# Side chains at a minibinder interface with a DUF4830 protein

The target is a DUF4830 domain-containing protein from Exiguobacterium. Its binding site combines a short helical patch, the face of a sheet and an extended loop.

Target sequence: MWKRIGIIVCALLLAACSNESEQPAPTLEADAKVAKAYLEEQGYDVVSYEGDRTLSFEKADLLELPTRSTWEVQTTPPDAYIGRDIRQEHFIVRNHPLGQANVFVMMVDGEIIGGTSFPDSAEPLVGSAYSLDGKTAEELHPDYMEWRSEWEAKYSE

Starting minibinder, 91 residues: QSLPDLPPELKEEQLKKSVHRQYAIKGSGAALSQEELVAIVRVFLKYFYPEKPEAAKERAIEKLKELAGDEIKDPNEAFAVMKEALADVTQ

Predicted structure:
């Protein structure tokens, strides 16, 4: 769940301690509420909230997996987000192009910047991450090997 | 283009992406167990090498079990181990 041991510490208790425990919950709840509303606006049925995590990456990570796979399916370039904290709000949804799916809504400073998805299946799926709306990098970039060569050139320097 | 007809380097890229995705799903610092590694390779062989004999696929799985041990924490190591286990079946 959104178990936040570090957030519990960051929630730093109200001195009077009417209860516990865990508090900058409003910011976390706000991001999850924004992400959920966004998914519902896309027509997806939110089945459950699976939690959140915060990730960051450096420029060199764009040349390696998994970071390259995440950004290959975004419409927004990664450049403005290098080194920044990106929250990922994880949901299971239905009525998605992949059927029942895991979706990860990527957020910076309370705003949605993109996302990824993959089918909700016990069997591992082969292949890349999907965009939030279920497209592969190869679907988004028809000359994928040429596009990937340009990507590598761009992020090598 | 159908998955079995992809060039070998694109099939290999898909395996690498599958491995890294599974570690990302499980979370930072996670290890994949032998059973989880085998499951990835079985699905890979199912979609990218459906024409290969089942006996050859099972030999690759047994080799994967020998090479992987109980678990692997590093996705690049897992991928390298899978490539070695699959060498005879994929070429």
């Amino acid at each position: 769940m959104w178990k936040r041991i570090g957030i519990i510490v960051c929630a730093l208790l109200l001195a009077a301690c009417s209860n516990e425990s865990e508090q900058p919950a409003p910011t976390l709840e706000a991001d999850a509420k924004v992400a959920k509303a966004y998914l519902e606006e896309q027509g997806y049925d939110v089945v459950s909230y699976e939690g959140d995590r915060t990730l960051s990456f450096e420029k060199a990570d764009l040349l390696e997996l998994p970071t390259r796979s995440t950004w290959e399916v975004q419409t927004t370039p990664p450049d403005a987000y290098i080194g920044r904290d990106i929250r990922q709000e994880h949901f299971i949804v239905r009525n998605h192009p992949l059927g029942q799916a895991n979706v990860f809504v990527m957020m910076v400073d309370g705003e949605i910047i993109g996302g990824t998805s993959f089918p909700d299946s016990a069997e591992p799926l082969v292949g890349s991450a999907y965009s939030l709306d279920g497209k592969t990098a190869e679907e988004l970039h028809p000359d994928y090997m040429e596009w990937r060569s340009e990507w590598e050139a761009k992020y090598s320097e | 283009q159908s998955l079995p007809d992809l060039p070998p380097e694109l099939k290999e890229e898909q395996l690498k992406k599958s491995v890294h995705r599974q570690y990302a799903i499980k979370g930072s610092g996670a290890a994949l167990s032998q059973e989880e590694l085998v499951a990835i390779v079985r699905v890979f062989l199912k979609y990218f090498y459906p024409e290969k004999p089942e006996a050859a696929k099972e030999r690759a799985i047994e080799k994967l079990k020998e090479l992987a041990g109980d678990e692997i924490k590093d996705p690049n190591e897992a991928f390298a181990v899978m490539k070695e286990a699959l060498a005879d079946v994929t070429q």

On the target, Leu65 leads into the helical patch at Pro66, Arg68 and Ser69. The sheet presents Arg53, Phe104 and Phe118, and the loop runs from Glu123 to Ala129. All structures and binding effects described here come from computation rather than measurement. Each variant is built from, and compared with, the best design so far, called the incumbent.

## Along the target loop

The predicted outcome of S18M is a large gain in binding. Ser18, in the binder's first helix, hydrogen-bonds to the backbone of target Gly127, whereas methionine lies against target Leu125 and Val126. Covering these nonpolar side chains plausibly helps, although the whole binder also shifts, bringing its His20 onto target Pro66 and its Gln14 into a hydrogen bond with the Gly127 backbone. This variant becomes the incumbent.

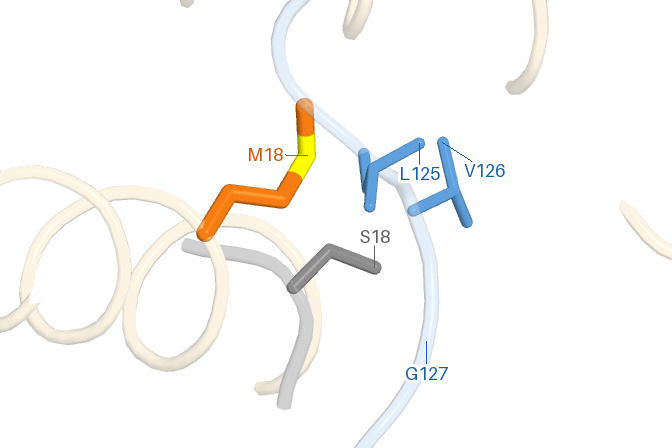
S18M beside target Leu125, Val126 and Gly127, with the old side chain gray, the new one orange and target residues blue. The close-ups each come from a single predicted structure, whose polar contacts are dashed; some don't hold up in repeat predictions, and the text doesn't count them.

I40L+V43D pushes predicted binding sharply downward. In the incumbent, both second-helix residues rest on target Pro124, and Val43 also meets target Glu123. The variant has no reliably modelled position on the target. An aspartate between a proline ring and another acid is a likely cause, but the pair does not isolate it.

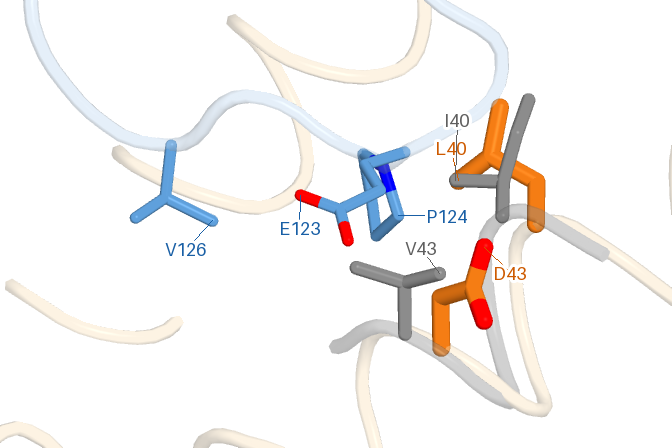
I40L+V43D with target Glu123, Pro124 and Val126.

Carrying I40A, the modelled complex appears far less stable than the incumbent. Alanine lacks most of the hydrocarbon that Ile40 sets against target Pro124, and no dependable binding arrangement emerges. The position seems to need nonpolar bulk, whether to cover the proline or to support the binder's own fold.

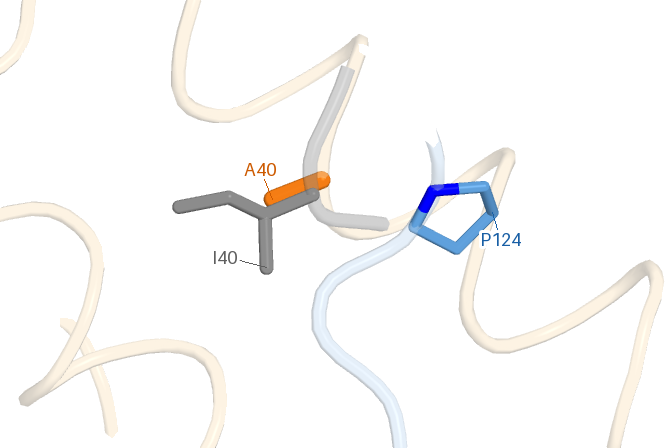
I40A with target Pro124.

## Between the sheet and the loop

The predicted grip of the I25T variant loosens greatly. Ile25, in the first helix, touches target Asn102. Threonine keeps the branched shape but is smaller and more polar, and the binder can no longer be placed with confidence. Hydrophobic bulk probably matters more here than that modest contact suggests.

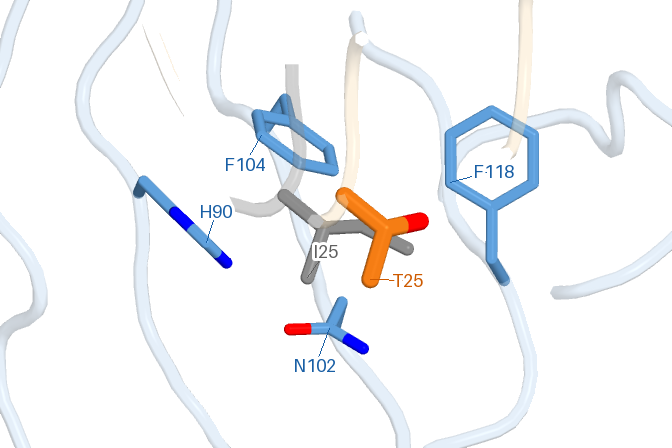
I25T with target His90, Asn102, Phe104 and Phe118.

When M18I is introduced, the computed complex is much weaker. Isoleucine keeps the contact with target Val126 but misses Leu125, and binder Gln14 loses its hydrogen bond to target Gly127. Hydrophobic character alone is apparently not enough at this position.

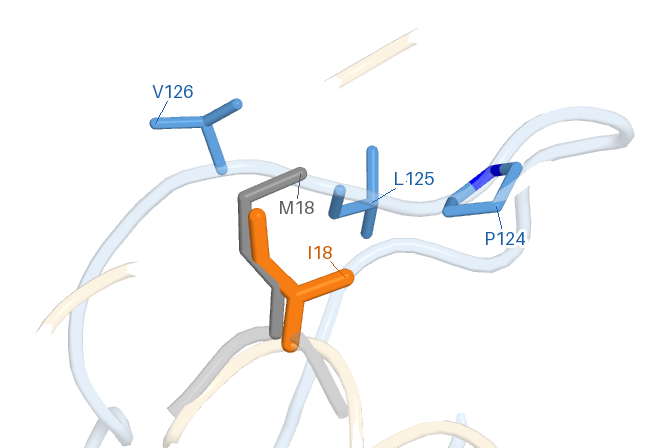
M18I with target Pro124, Leu125 and Val126.

The expected outcome of A24E+Y47N is a gain in binding. Like the alanine it replaces, Glu24 touches target Phe104, but it also reaches target Arg53 and forms a salt bridge. In the second helix, Asn47 retains the tyrosine's contact with target Val126. The charge pair is the visible difference, though either edit could contribute. Both are carried into the new incumbent.

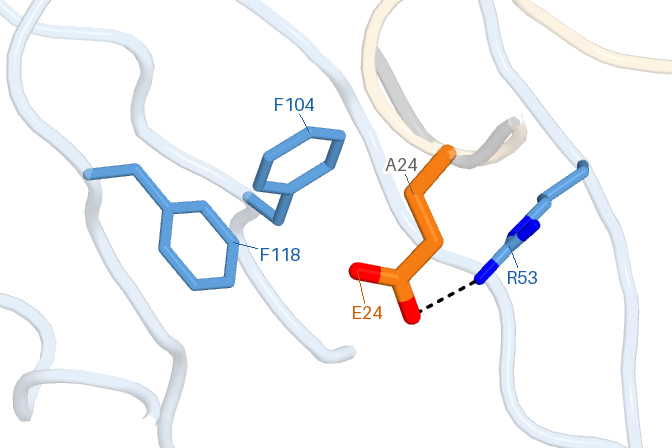
A24E with target Arg53, Phe104 and Phe118.

## Around the helical patch and Phe118 of the target

E13D+I40L drives modelled binding steeply downward. Glu13, in the first helix, lies on target Leu65 and pairs with Arg68. The shorter aspartate keeps that salt bridge and adds one to target Arg148, but leaves Leu65, while binder His20 leaves target Pro66. Leu40 still meets target Pro124. New polar contacts seem not to repay the lost packing, although neither edit is tested alone.

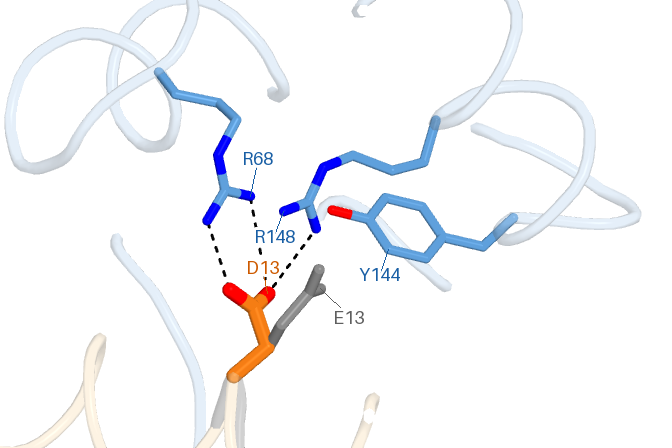
E13D with target Arg68, Tyr144 and Arg148, the old binder superimposed on the new pose.

With R21D+Q22I, the predicted complex appears less stable than the incumbent. Arg21, in the first helix, lies across target Phe118 and Leu125 and hydrogen-bonds to the backbone of Leu125 and Gly127. Aspartate keeps only the Phe118 contact, while Ile22 touches target Pro124 as glutamine does. A short acid cannot donate hydrogen bonds to backbone carbonyls, which may explain the pair's decline.

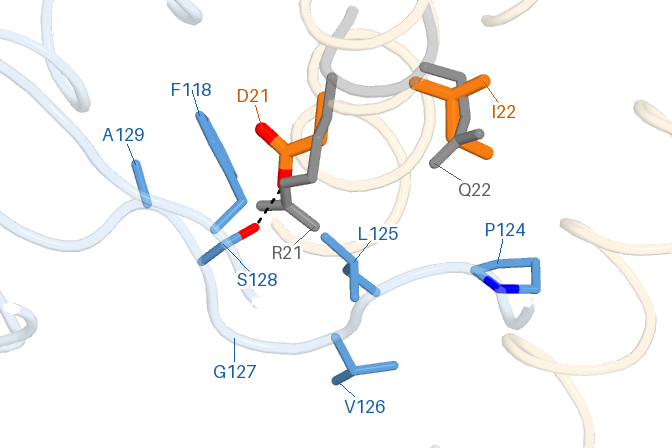
R21D+Q22I with target Phe118 and the loop from Pro124 to Ala129.

The modelled grip of the K17W+H20L variant loosens. Lys17 touches target Leu65 and hydrogen-bonds to Ser128, but sits near the like charge of target Arg68. Tryptophan gives up that bond and spreads over target Leu65, Pro66, Ser69, Phe118 and Ala129, while Leu20 stays on Pro66. Binder Lys16 and Asn47 lose their target contacts, so the added bulk may disturb the fit elsewhere.

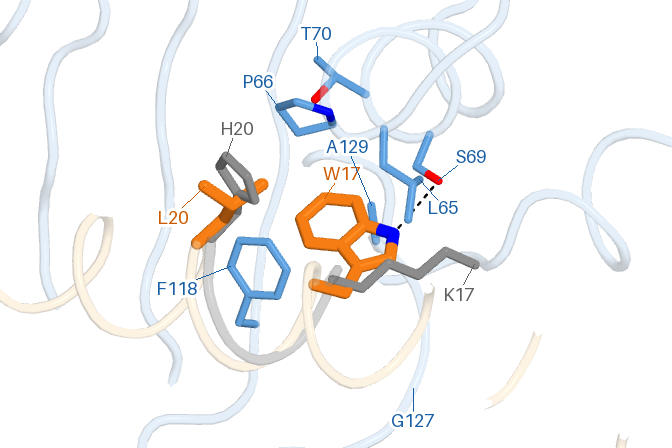
K17W+H20L with target residues including Leu65, Pro66, Ser69 and Phe118.

When Q14D+K16V+K17L is introduced, the complex is predicted to be tighter. Asp14 keeps the backbone hydrogen bond to target Gly127 and adds contact with Val126, and Val16 stays on target Leu65. Leu17 gives up the lysine's hydrogen bond but touches target Pro66 as well as Leu65 and Ser128. Farther along, binder Glu24 gains a hydrogen bond to target Gln88. Replacing positive charge near Arg68 with compact hydrocarbon plausibly helps, though the credit belongs to the set. All three edits join the incumbent.

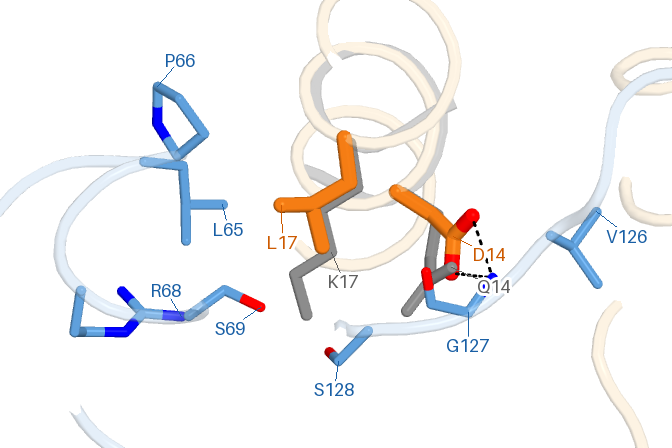
Q14D and K17L with target residues including Leu65, Pro66, Arg68, Val126 and Gly127.

The computed outcome of L3A+E13Q is no real change in binding, so the incumbent stays. Leu3, in a binder loop, only grazes target Val126, and alanine makes no lasting contact. Gln13 loses the salt bridge to target Arg68 but remains on Leu65. Together with the Asp13 variant, this suggests that reach matters more than charge at position 13.

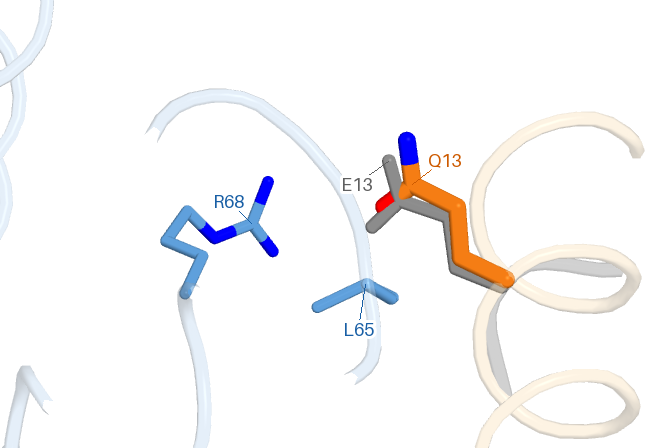
E13Q with target Leu65 and Arg68.

## The target's Pro124 loop and neighboring sheet

V43A moves predicted binding essentially nowhere, and valine is retained. Alanine still touches target Pro124. Position 43 therefore seems able to spare bulk that position 40, facing the same proline, cannot.

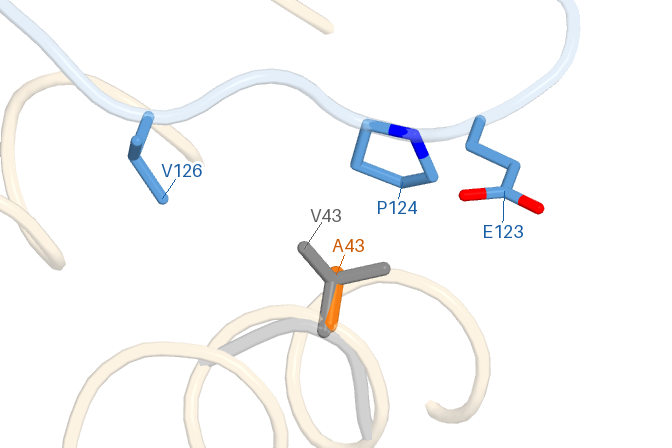
V43A with target Glu123, Pro124 and Val126.

Carrying M18T, the modelled complex appears about as stable as the incumbent. Threonine only brushes the target loop where methionine covers Leu125 and Val126. Other contacts rearrange and may compensate: binder Glu13 pairs with target Arg148, and binder Leu17 reaches target Ser69, although the Glu24 bond to target Gln88 disappears. The contacts do not fully explain why threonine is tolerated here when serine and isoleucine fare poorly in earlier backgrounds. Met18 stays.

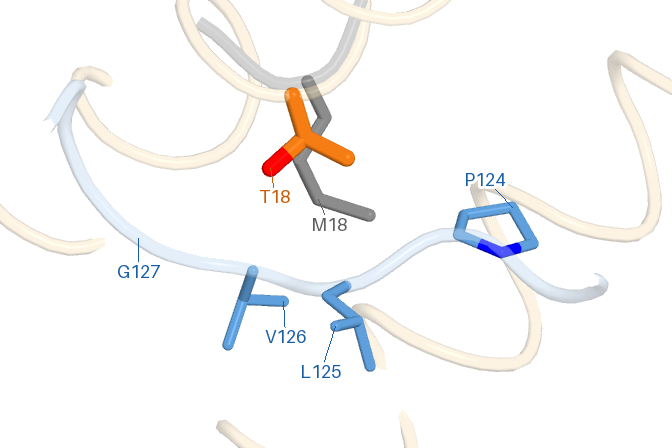
M18T with target Pro124, Leu125, Val126 and Gly127.

The grip of the R21F+V43Y variant is expected to loosen. Phe21 keeps contact with target Phe118 and adds Pro66, Ser128 and Ala129, but cannot make arginine's backbone hydrogen bonds. Tyr43 extends from target Pro124 to Glu123 and Val126. Binder Asp14 also loses its bond to target Gly127, and Met18 slips off target Leu125. Broader aromatic packing seems a poor exchange for hydrogen bonds to the loop.

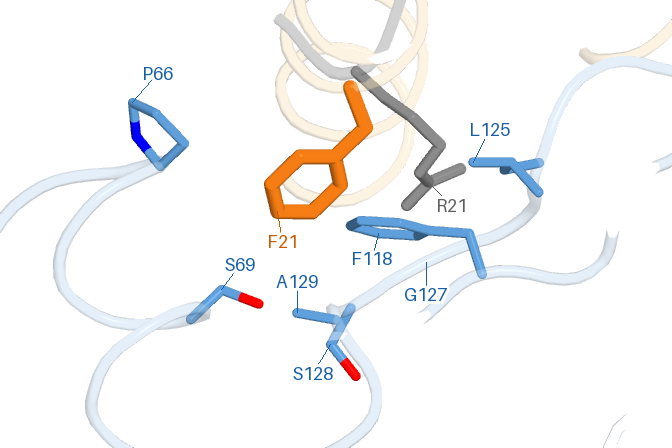
R21F with target residues including Pro66, Phe118, Leu125 and Gly127.

When E24A is introduced, the computed complex is essentially no different, and Glu24 is kept. Alanine still touches target Phe104 but loses Arg53 and Gln88, while binder Ile25 gains contact with target Phe118. Glutamate appears dispensable in this background, a reason not to assign it the earlier A24E+Y47N gain.

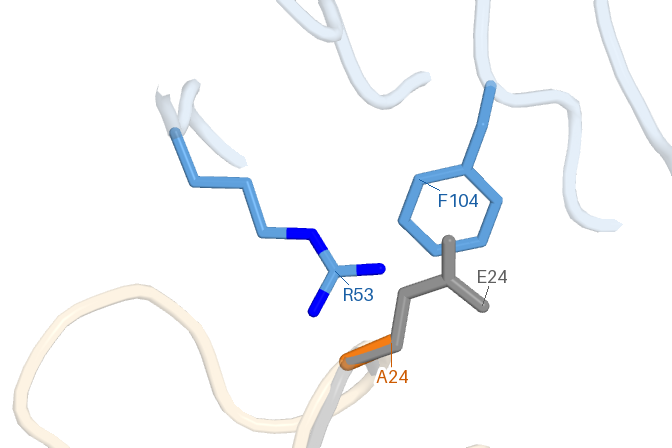
E24A with target Arg53 and Phe104, the old binder superimposed on the new pose.

The predicted outcome of E24W+I40E+F48H is a large loss of binding. The original residues meet target Arg53, Gln88 and Phe104 (Glu24), Pro124 (Ile40) and Val126 (Phe48), but the variant yields no trustworthy complex to compare. Placing a charge at position 40 is a reasonable suspect given I40A, though the bulky tryptophan and more polar histidine may also contribute.

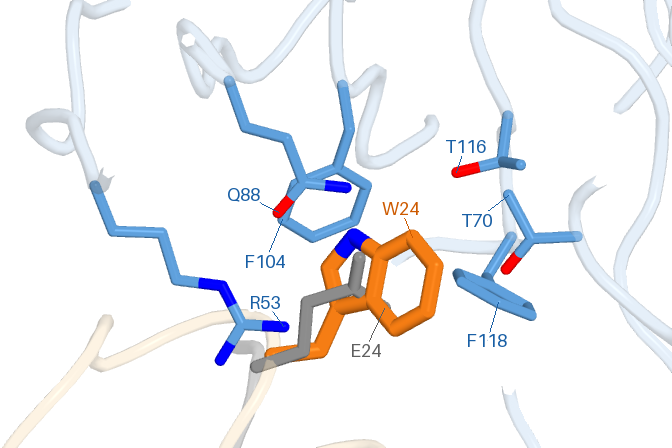
E24W with target residues including Arg53, Gln88 and Phe104, the variant superimposed on the earlier design's pose.

R21K+I40L leaves modelled binding about where it is. Lysine remains on target Phe118 and hydrogen-bonds to the backbone of Val126 and Gly127, much as arginine does with Leu125 and Gly127. Leu40 preserves the contact with target Pro124. Its tolerance here points toward V43D and E13D as the likelier causes of the earlier losses involving I40L. The incumbent stands.

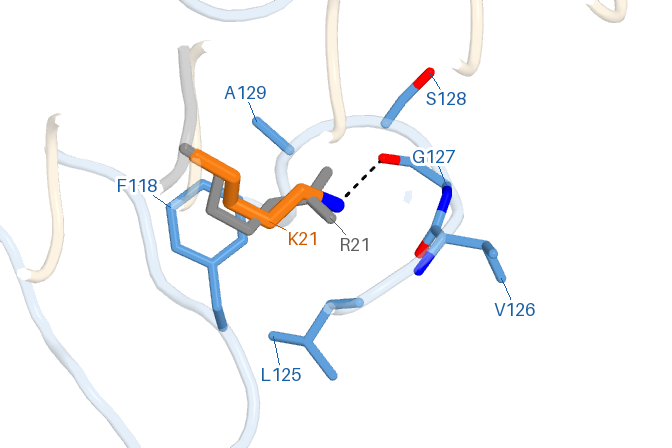
R21K with target Phe118 and the loop from Leu125 to Ala129.

## The whole interface

The best design overall carries Q14D+K16V+K17L+S18M+A24E+Y47N. It is predicted to bind far better than the start, and its interface is modelled with confidence.

Final sequence: QSLPDLPPELKEEDLVLMVHRQYEIKGSGAALSQEELVAIVRVFLKNFYPEKPEAAKERAIEKLKELAGDEIKDPNEAFAVMKEALADVTQ

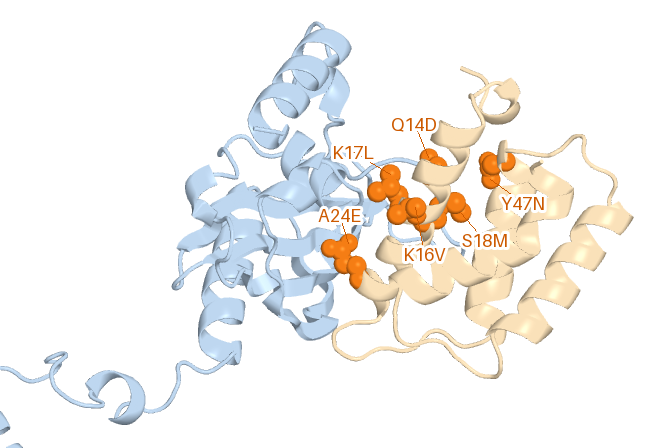
The final complex, with the target pale blue, the binder pale orange and side chains that differ from the start as orange spheres.

The predictions favor a binder that surrounds the target's Pro124 to Gly127 stretch with nonpolar side chains while hydrogen-bonding to its backbone. That means isoleucine or leucine at binder position 40, a small nonpolar residue at 43 and a long donor, arginine or lysine, at 21. Methionine is the best supported choice at 18, with threonine tolerated in the final background. Toward the sheet, Ile25 is worth keeping, while 24 accepts glutamate or alanine. Near target Leu65 and Arg68, the favored arrangement is glutamate or glutamine at 13, with Asp14, Val16 and Leu17 together.

The predictions disfavor alanine at 40, threonine at 25 and isoleucine at 18. On the less direct evidence of combined edits, they also argue against acids facing target Pro124, a shortened side chain at 13, tryptophan at 17 and any residue at 21 that abandons the loop backbone.